The starting design is a 71-residue minibinder modelled against phage protein GP46 from Gammaproteobacteria.

Target sequence: MKYFKLNALTAPISQKDGMTHAVLQSVYNYAESTKNDRARMDNNERGGTWSNELIEIVGSRDWTLKRAKLTDETLRLAKRFYEEALAWLIQQGHAKAIEVTVWREKPNQMGRNIMITLTDGSTFDVPLSKVDK

Starting binder: SNPEEFQLEMELVFIKLKRKDRRLYDEVVAFLVRRYGNGSVSDKDMIKILRKYEKRMDKRIFREFMDILLN

Folding the sequences together gives this model.
């Protein structure tokens, strides 16, 4: 039996728990790939397109890097994709600043961190799982 | 899917509902909070509750909820 925790829907986005939820959904949901993504991947996968016609959705294009080797270009693309995925939080006034950090934890493992500055000036980190390449 | 993936998938569909139909979203969430407070809702209870709103909910959003809940 699976359980849904209601607090994720009721915590205000101005608070740590609500912001953490928004960041996790932005990073872990799949955004639709672009033409440049599909050229780089050498395939035509579009990602979450099967339901995108009815849905405005937060998400990241980082899934388009799933087969990429962990090069400096892959790190730069991943950082850019997370910044794009999180931009709505600043544009809509929910966060004052967001800092995306990606690094090579191991030769084939990318570390990831999101630092949020809330509108009251307080900061906290949303550490993300490491990604194996 | 594991509990973290279930939680995330459900949260995402609720966000889609909020953007599509804010009044229905507010009504469903208010009902859930009134009954469960800040607690948890089982997949079985969520199915029963969401079915009460099926005729008023966008068909694709309702289907997304059921796909997650019925697995």
């Amino acid at each position: 039996m699976k359980y849904f925790k209601l607090n994720a829907l009721t915590a205000p986005i101005s608070q740590k728990d609500g912001m953490t939820h928004a960041v996790l959904q932005s990073v872990y949901n799949y955004a639709e790939s672009t033409k440049n993504d599909r050229a780089r991947m050498d395939n035509n996968e579009r990602g979450g397109t099967w339901s995108n016609e009815l849905i405005e959705i937060v998400g990241s294009r980082d899934w388009t890097l799933k087969r990429a080797k962990l090069t400096d270009e892959t790190l730069r693309l991943a950082k850019r994709f997370y910044e794009e995925a999180l931009a709505w939080l600043i544009q809509q006034g929910h966060a004052k600043a967001i800092e995306v950090t990606v690094w090579r934890e191991k030769p084939n493992q990318m570390g990831r961190n999101i630092m949020i500055t809330l509108t009251d000036g307080s900061t906290f980190d949303v550490p993300l799982s490491k990604v194996d390449k | 899917s594991n509990p973290e993936e279930f939680q995330l998938e459900m949260e995402l569909v609720f966000i889609k509902l909020k953007r599509k139909d804010r009044r229905l979203y507010d009504e469903v969430v208010a009902f859930l909070v009134r009954r469960y407070g800040n607690g948890s809702v089982s997949d079985k209870d969520m199915i029963k509750i969401l079915r009460k709103y099926e005729k008023r909910m966008d068909k694709r959003i309702f289907r997304e909820f059921m796909d997650i809940l019925l697995n």

All structures and outcomes here are computed; none of these binders has been made or measured.

The binder's first helix lies across the target: F6, Q7, M10, E11 and F14 gather around target F4, while L8, E11 and I15 meet the target helix bearing H21, L24 and Q25. Binder G39, V41 and D43, in and around a short strand, form backbone hydrogen bonds with target L6, F4 and K2. Each round mutates the parent, meaning the best design so far.

Round 1. What does L12→Y do in the binder's first helix?

Prediction: The ranking is about the same. Leucine touches target N29, whereas tyrosine finds no steady partner, suggesting that this contact contributes little. The parent keeps L12.

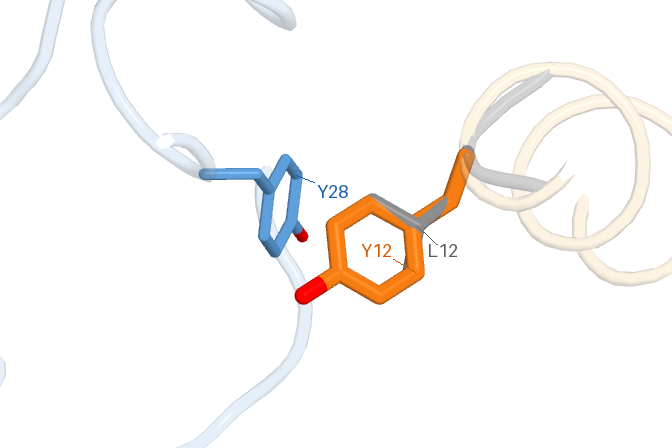
Binder L12→Y near target Y28, with the old binder overlaid on the new pose; the old side chain is gray, the new one orange and the target blue. Throughout, dashed lines are the polar contacts of just the one model drawn; the discussion ignores those that don't recur across predictions.

Round 2. How does L8→V, a turn earlier on that helix, fare?

Prediction: The calculation has no clear preference. Valine retains leucine's contact with target L24 and adds Y28, while binder R19 picks up target W50. Either hydrophobic side chain seems to serve, and L8 stays.

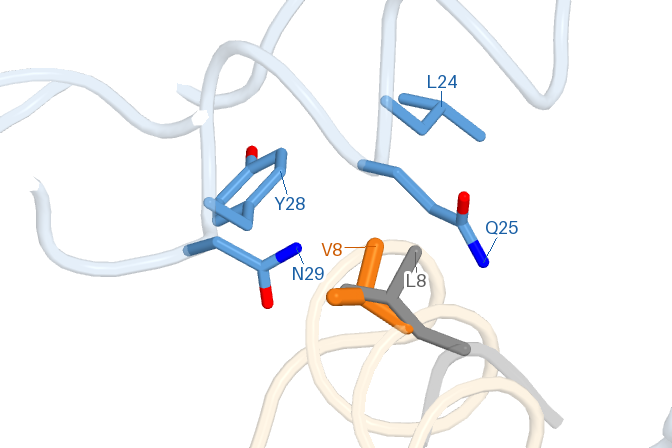
Binder L8→V beside target L24, Q25, Y28 and N29.

Round 3. What if F14→W enlarges a ring on the first helix?

Prediction: The variant performs much like the parent in silico. Tryptophan rests against target F4 and L9 as phenylalanine does, so this hydrophobic patch appears to have room for a larger ring. F14 is retained.

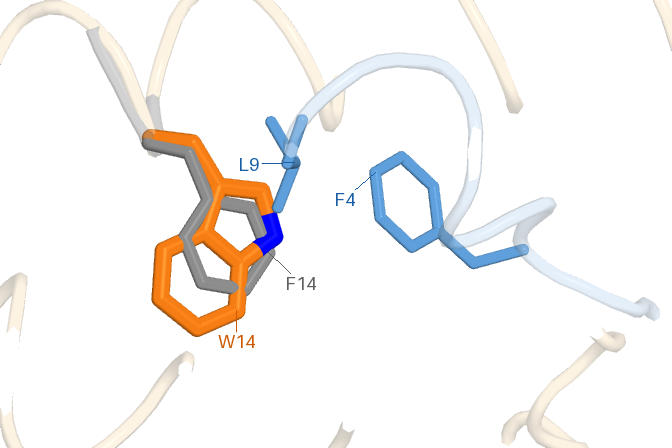
Binder F14→W with target F4 and L9, the old binder overlaid on the new pose.

Round 4. And F14→L at the same position?

Prediction: The modelled interface deteriorates sharply. Phenylalanine meets target F4 and L9, but the leucine variant cannot be placed reliably on the target. Since tryptophan is tolerated, the patch probably needs a broad aromatic surface that the smaller leucine cannot supply. F14 stays.

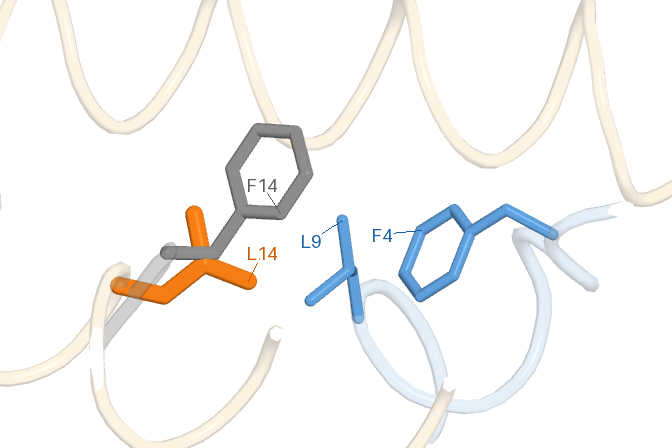
Binder F14→L with target F4 and L9, the variant overlaid on the parent's pose.

Round 5. What follows when R19→M removes a charge from the first helix?

Prediction: The rank hardly moves. Arginine lies against target E56, while methionine makes no lasting contact. The opposite charges apparently add little, perhaps because water screens them. The parent is unchanged.

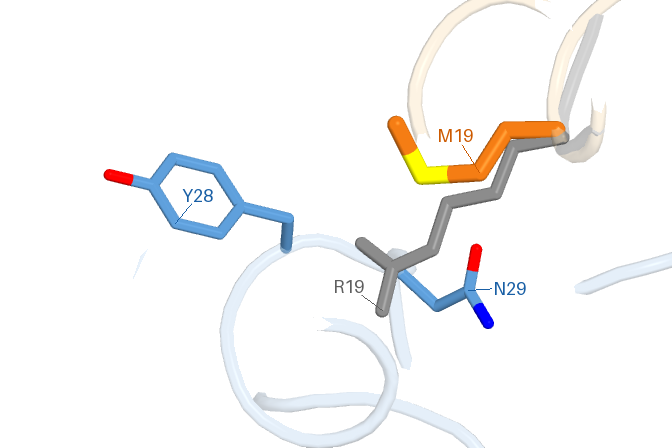
Binder R19→M near target Y28 and N29, the old binder overlaid on the new pose.

Round 6. How does F6→K, near the start of that helix, compare?

Prediction: Binding is expected to stay about the same. Phenylalanine covers target K2, Y3 and F4; lysine only grazes K2. Hydrogen bonds from binder D43 and I68 to target K2 also go, as does binder K44's contact with target M1. The contacts do not explain why these losses cost so little. F6 remains.

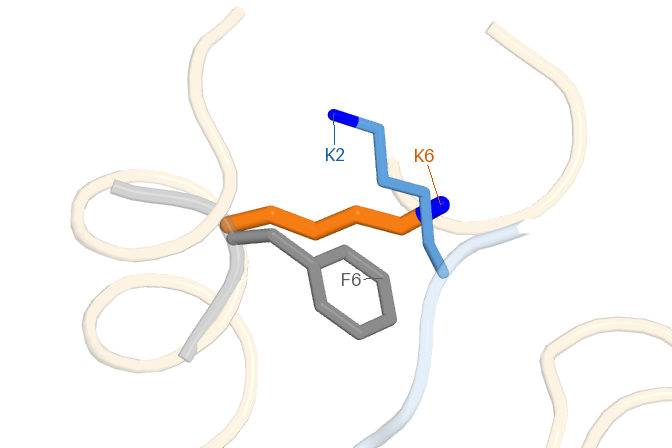
Binder F6→K beside target K2, the old binder overlaid on the new pose.

Round 7. What does the polar substitution L12→Q do?

Prediction: It is neither favored nor disfavored. Glutamine keeps leucine's contact with target N29 and adds a hydrogen bond to it, which may simply replace bonds both amides would make with water. L12 stays.

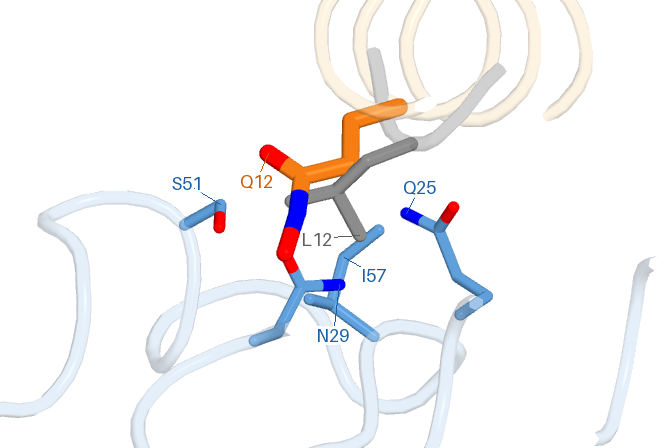
Binder L12→Q among target Q25, N29, S51 and I57.

Round 8. What happens with L70→K in the binder's fourth helix?

Prediction: The variant ranks far higher. Neither leucine nor lysine has a steady target contact here. Elsewhere, binder K18 settles against target Q25 and hydrogen-bonds to both H21 and Q25, while binder E11 leaves target F4. The effect therefore looks indirect, possibly a small change in how the binder sits. The K70 design becomes the parent.

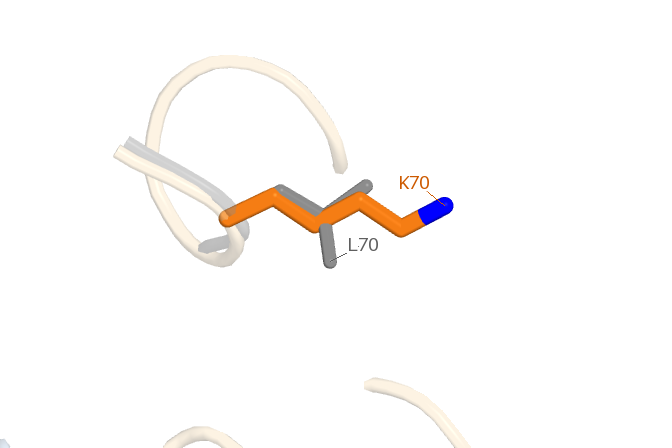
Binder L70→K, the old binder overlaid on the new pose, with no target residue close enough to show.

Round 9. How does the charge reversal E9→R in the first helix fare?

Prediction: It is strongly disfavored by the calculation. Neither side chain engages the target steadily, yet binder K18 loses its links to target H21 and Q25, and binder E11 returns to target F4. Glutamate may help position the helix through charge interactions within the binder. E9 is kept.

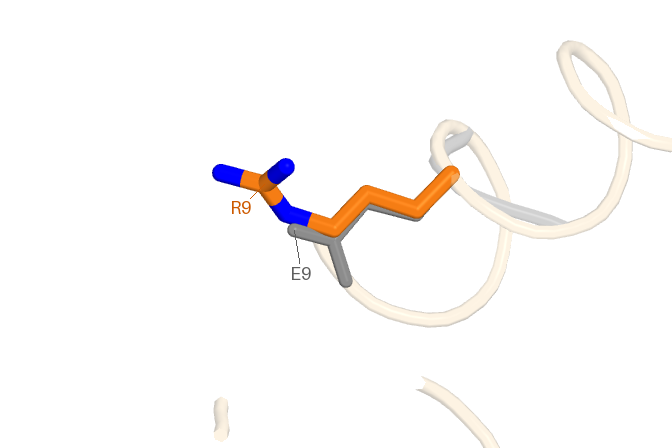
Binder E9→R, the old binder overlaid on the new pose, with no target residue near enough to draw.

Round 10. What comes of V33→Y in the second helix?

Prediction: This mutation underperforms in silico. Valine brushes target L6 and T10, tyrosine only L6. Binder L8 also loses target L24, and binder K18 gives up its hydrogen bond to target H21 and its packing against Q25. The bulky ring may disturb the seating of the first helix. V33 stays.

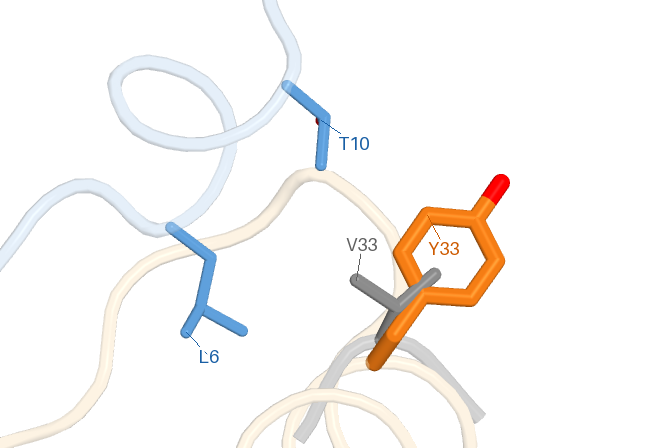
Binder V33→Y beside target L6 and T10.

Round 11. What if L8→Q puts an amide next to target L24?

Prediction: The design ranks lower. Glutamine still touches target L24 and adds a hydrogen bond to the backbone of target P127. However, binder K18 loses the same contacts as in round 10, and binder R19 loses a bond to the backbone of target Y28. Given valine's earlier tolerance, a nonpolar residue seems better suited here. L8 is kept.

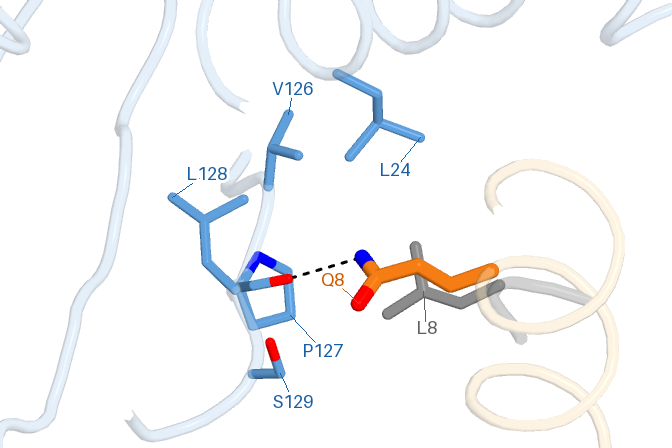
Binder L8→Q with target L24, V126, P127, L128 and S129.

Round 12. How does I15→V, removing one carbon on the first helix, compare?

Prediction: It is predicted to weaken binding greatly. In the parent, isoleucine spans target H21, L24 and Q25. Valine reaches only Q25, and binder K18 loses its hydrogen bond to target H21. Isoleucine's extra reach probably fills the space between the two helices. I15 stays.

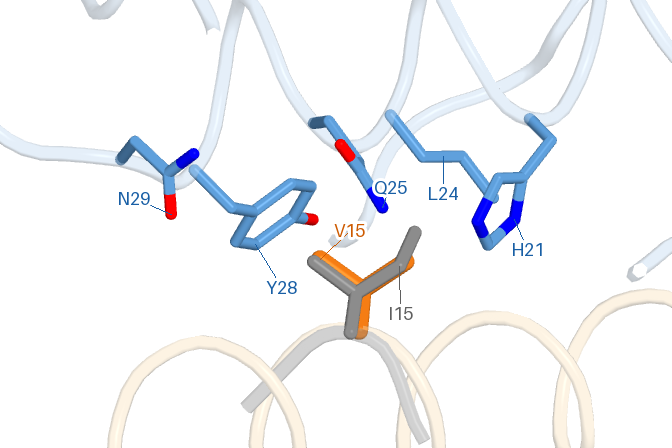
Binder I15→V facing target H21, L24, Q25, Y28 and N29.

Round 13. What does M10→L do on the same helix?

Prediction: The modelled interface is about as good as before. Both side chains lean on target F4, although binder L8 loses target L24 in the variant. Either seems an adequate hydrophobic partner for the ring. The parent keeps M10.

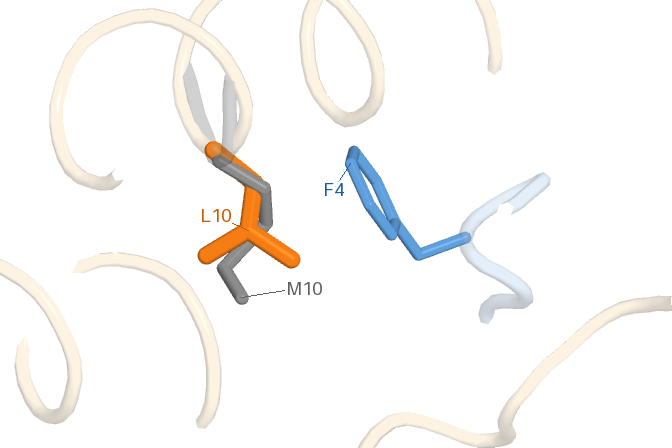
Binder M10→L against target F4.

Round 14. What happens when L12→V shortens that side chain?

Prediction: The variant outperforms the parent by a wide margin in silico. Leucine in this parent contacts target L24 and Y28, and valine keeps both. Binder E11 gains packing with target F4 and H21, and binder R19 with target Y30. Meanwhile, binder L8 leaves target L24, and binder K18 loses its H21 bond and Q25 packing, so those contacts appear dispensable. Compact valine may let the helix settle better than leucine does, something the larger tyrosine and glutamine did not achieve in the starting design. V12 joins K70 in the new parent.

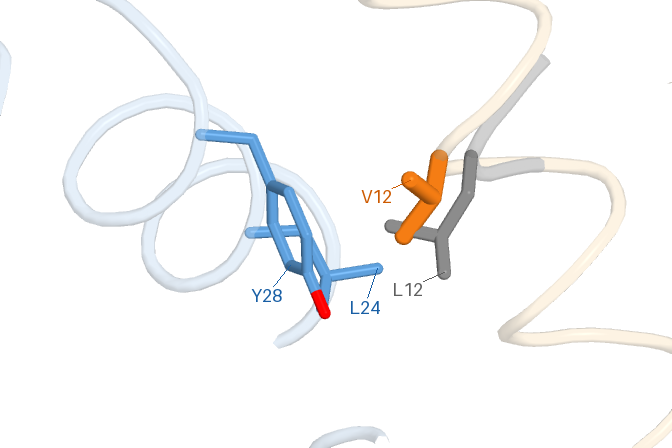
Binder L12→V against target L24 and Y28.

Round 15. How does the polar replacement I15→N fare?

Prediction: The calculation heavily disfavors it. Asparagine holds none of isoleucine's contacts with target H21, L24 and Q25, and the binder shifts. Binder E11 and V12 lose target L24, and binder L8 loses target P127. Together with the valine result, this suggests that position 15 needs both reach and hydrophobicity. I15 remains.

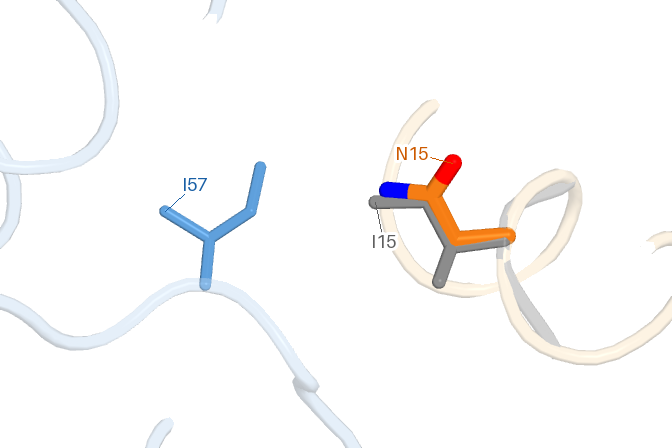
Binder I15→N with target I57, the old binder overlaid on the new pose.

Round 16. What does S42→R do in the binder's short strand?

Prediction: It ranks about level with the parent. Arginine touches target M1 and Y3 just as serine does, though binder D43 and K44 lose M1. Backbone pairing may matter more here than this side chain. S42 stays.

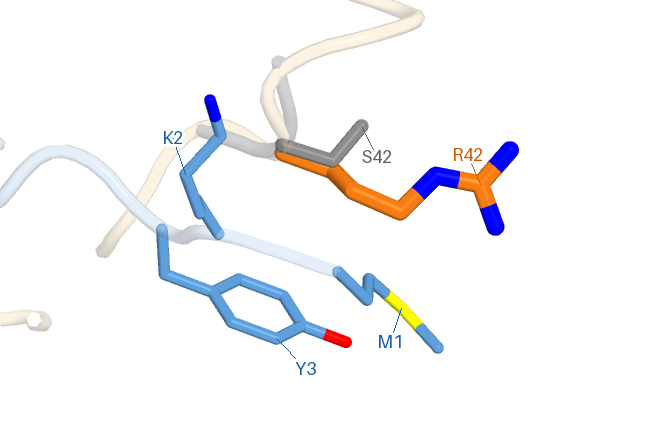
Binder S42→R beside target M1, K2 and Y3.

The best design overall carries L70→K and L12→V. It ranks far higher than the start, and its interface is predicted with confidence.

Final binder: SNPEEFQLEMEVVFIKLKRKDRRLYDEVVAFLVRRYGNGSVSDKDMIKILRKYEKRMDKRIFREFMDILKN

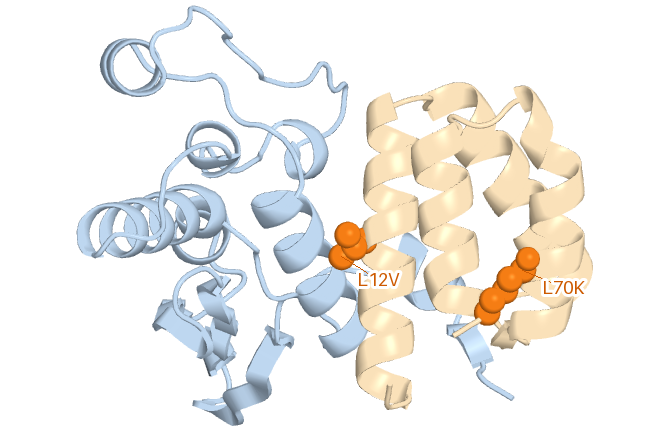
The final complex, with the target pale blue, the binder pale orange and the side chains from L12→V and L70→K as orange spheres.

For this target, the predictions favor a binder helix that covers two patches. Against target F4 and L9, binder position 14 needs an aromatic ring, either phenylalanine or tryptophan, while methionine or leucine serves at position 10. Against the target helix from H21 to Y28, they favor isoleucine at binder position 15 and compact valine at 12, with a nonpolar residue nearby at 8. The best model also has hydrogen bonds from binder E11 and K18 to target H21 and Q25, and backbone pairing with target K2, F4 and L6, although no mutation tests these directly.

Away from the contact surface, the calculation prefers lysine to leucine at binder position 70 and glutamate to arginine at 9. Binder positions 6, 19 and 42 tolerate the substitutions tried. The changes to avoid are losing the ring at 14, a shorter or polar residue at 15, a bulky ring at 33, and glutamine at 8, even though it offers a new hydrogen bond.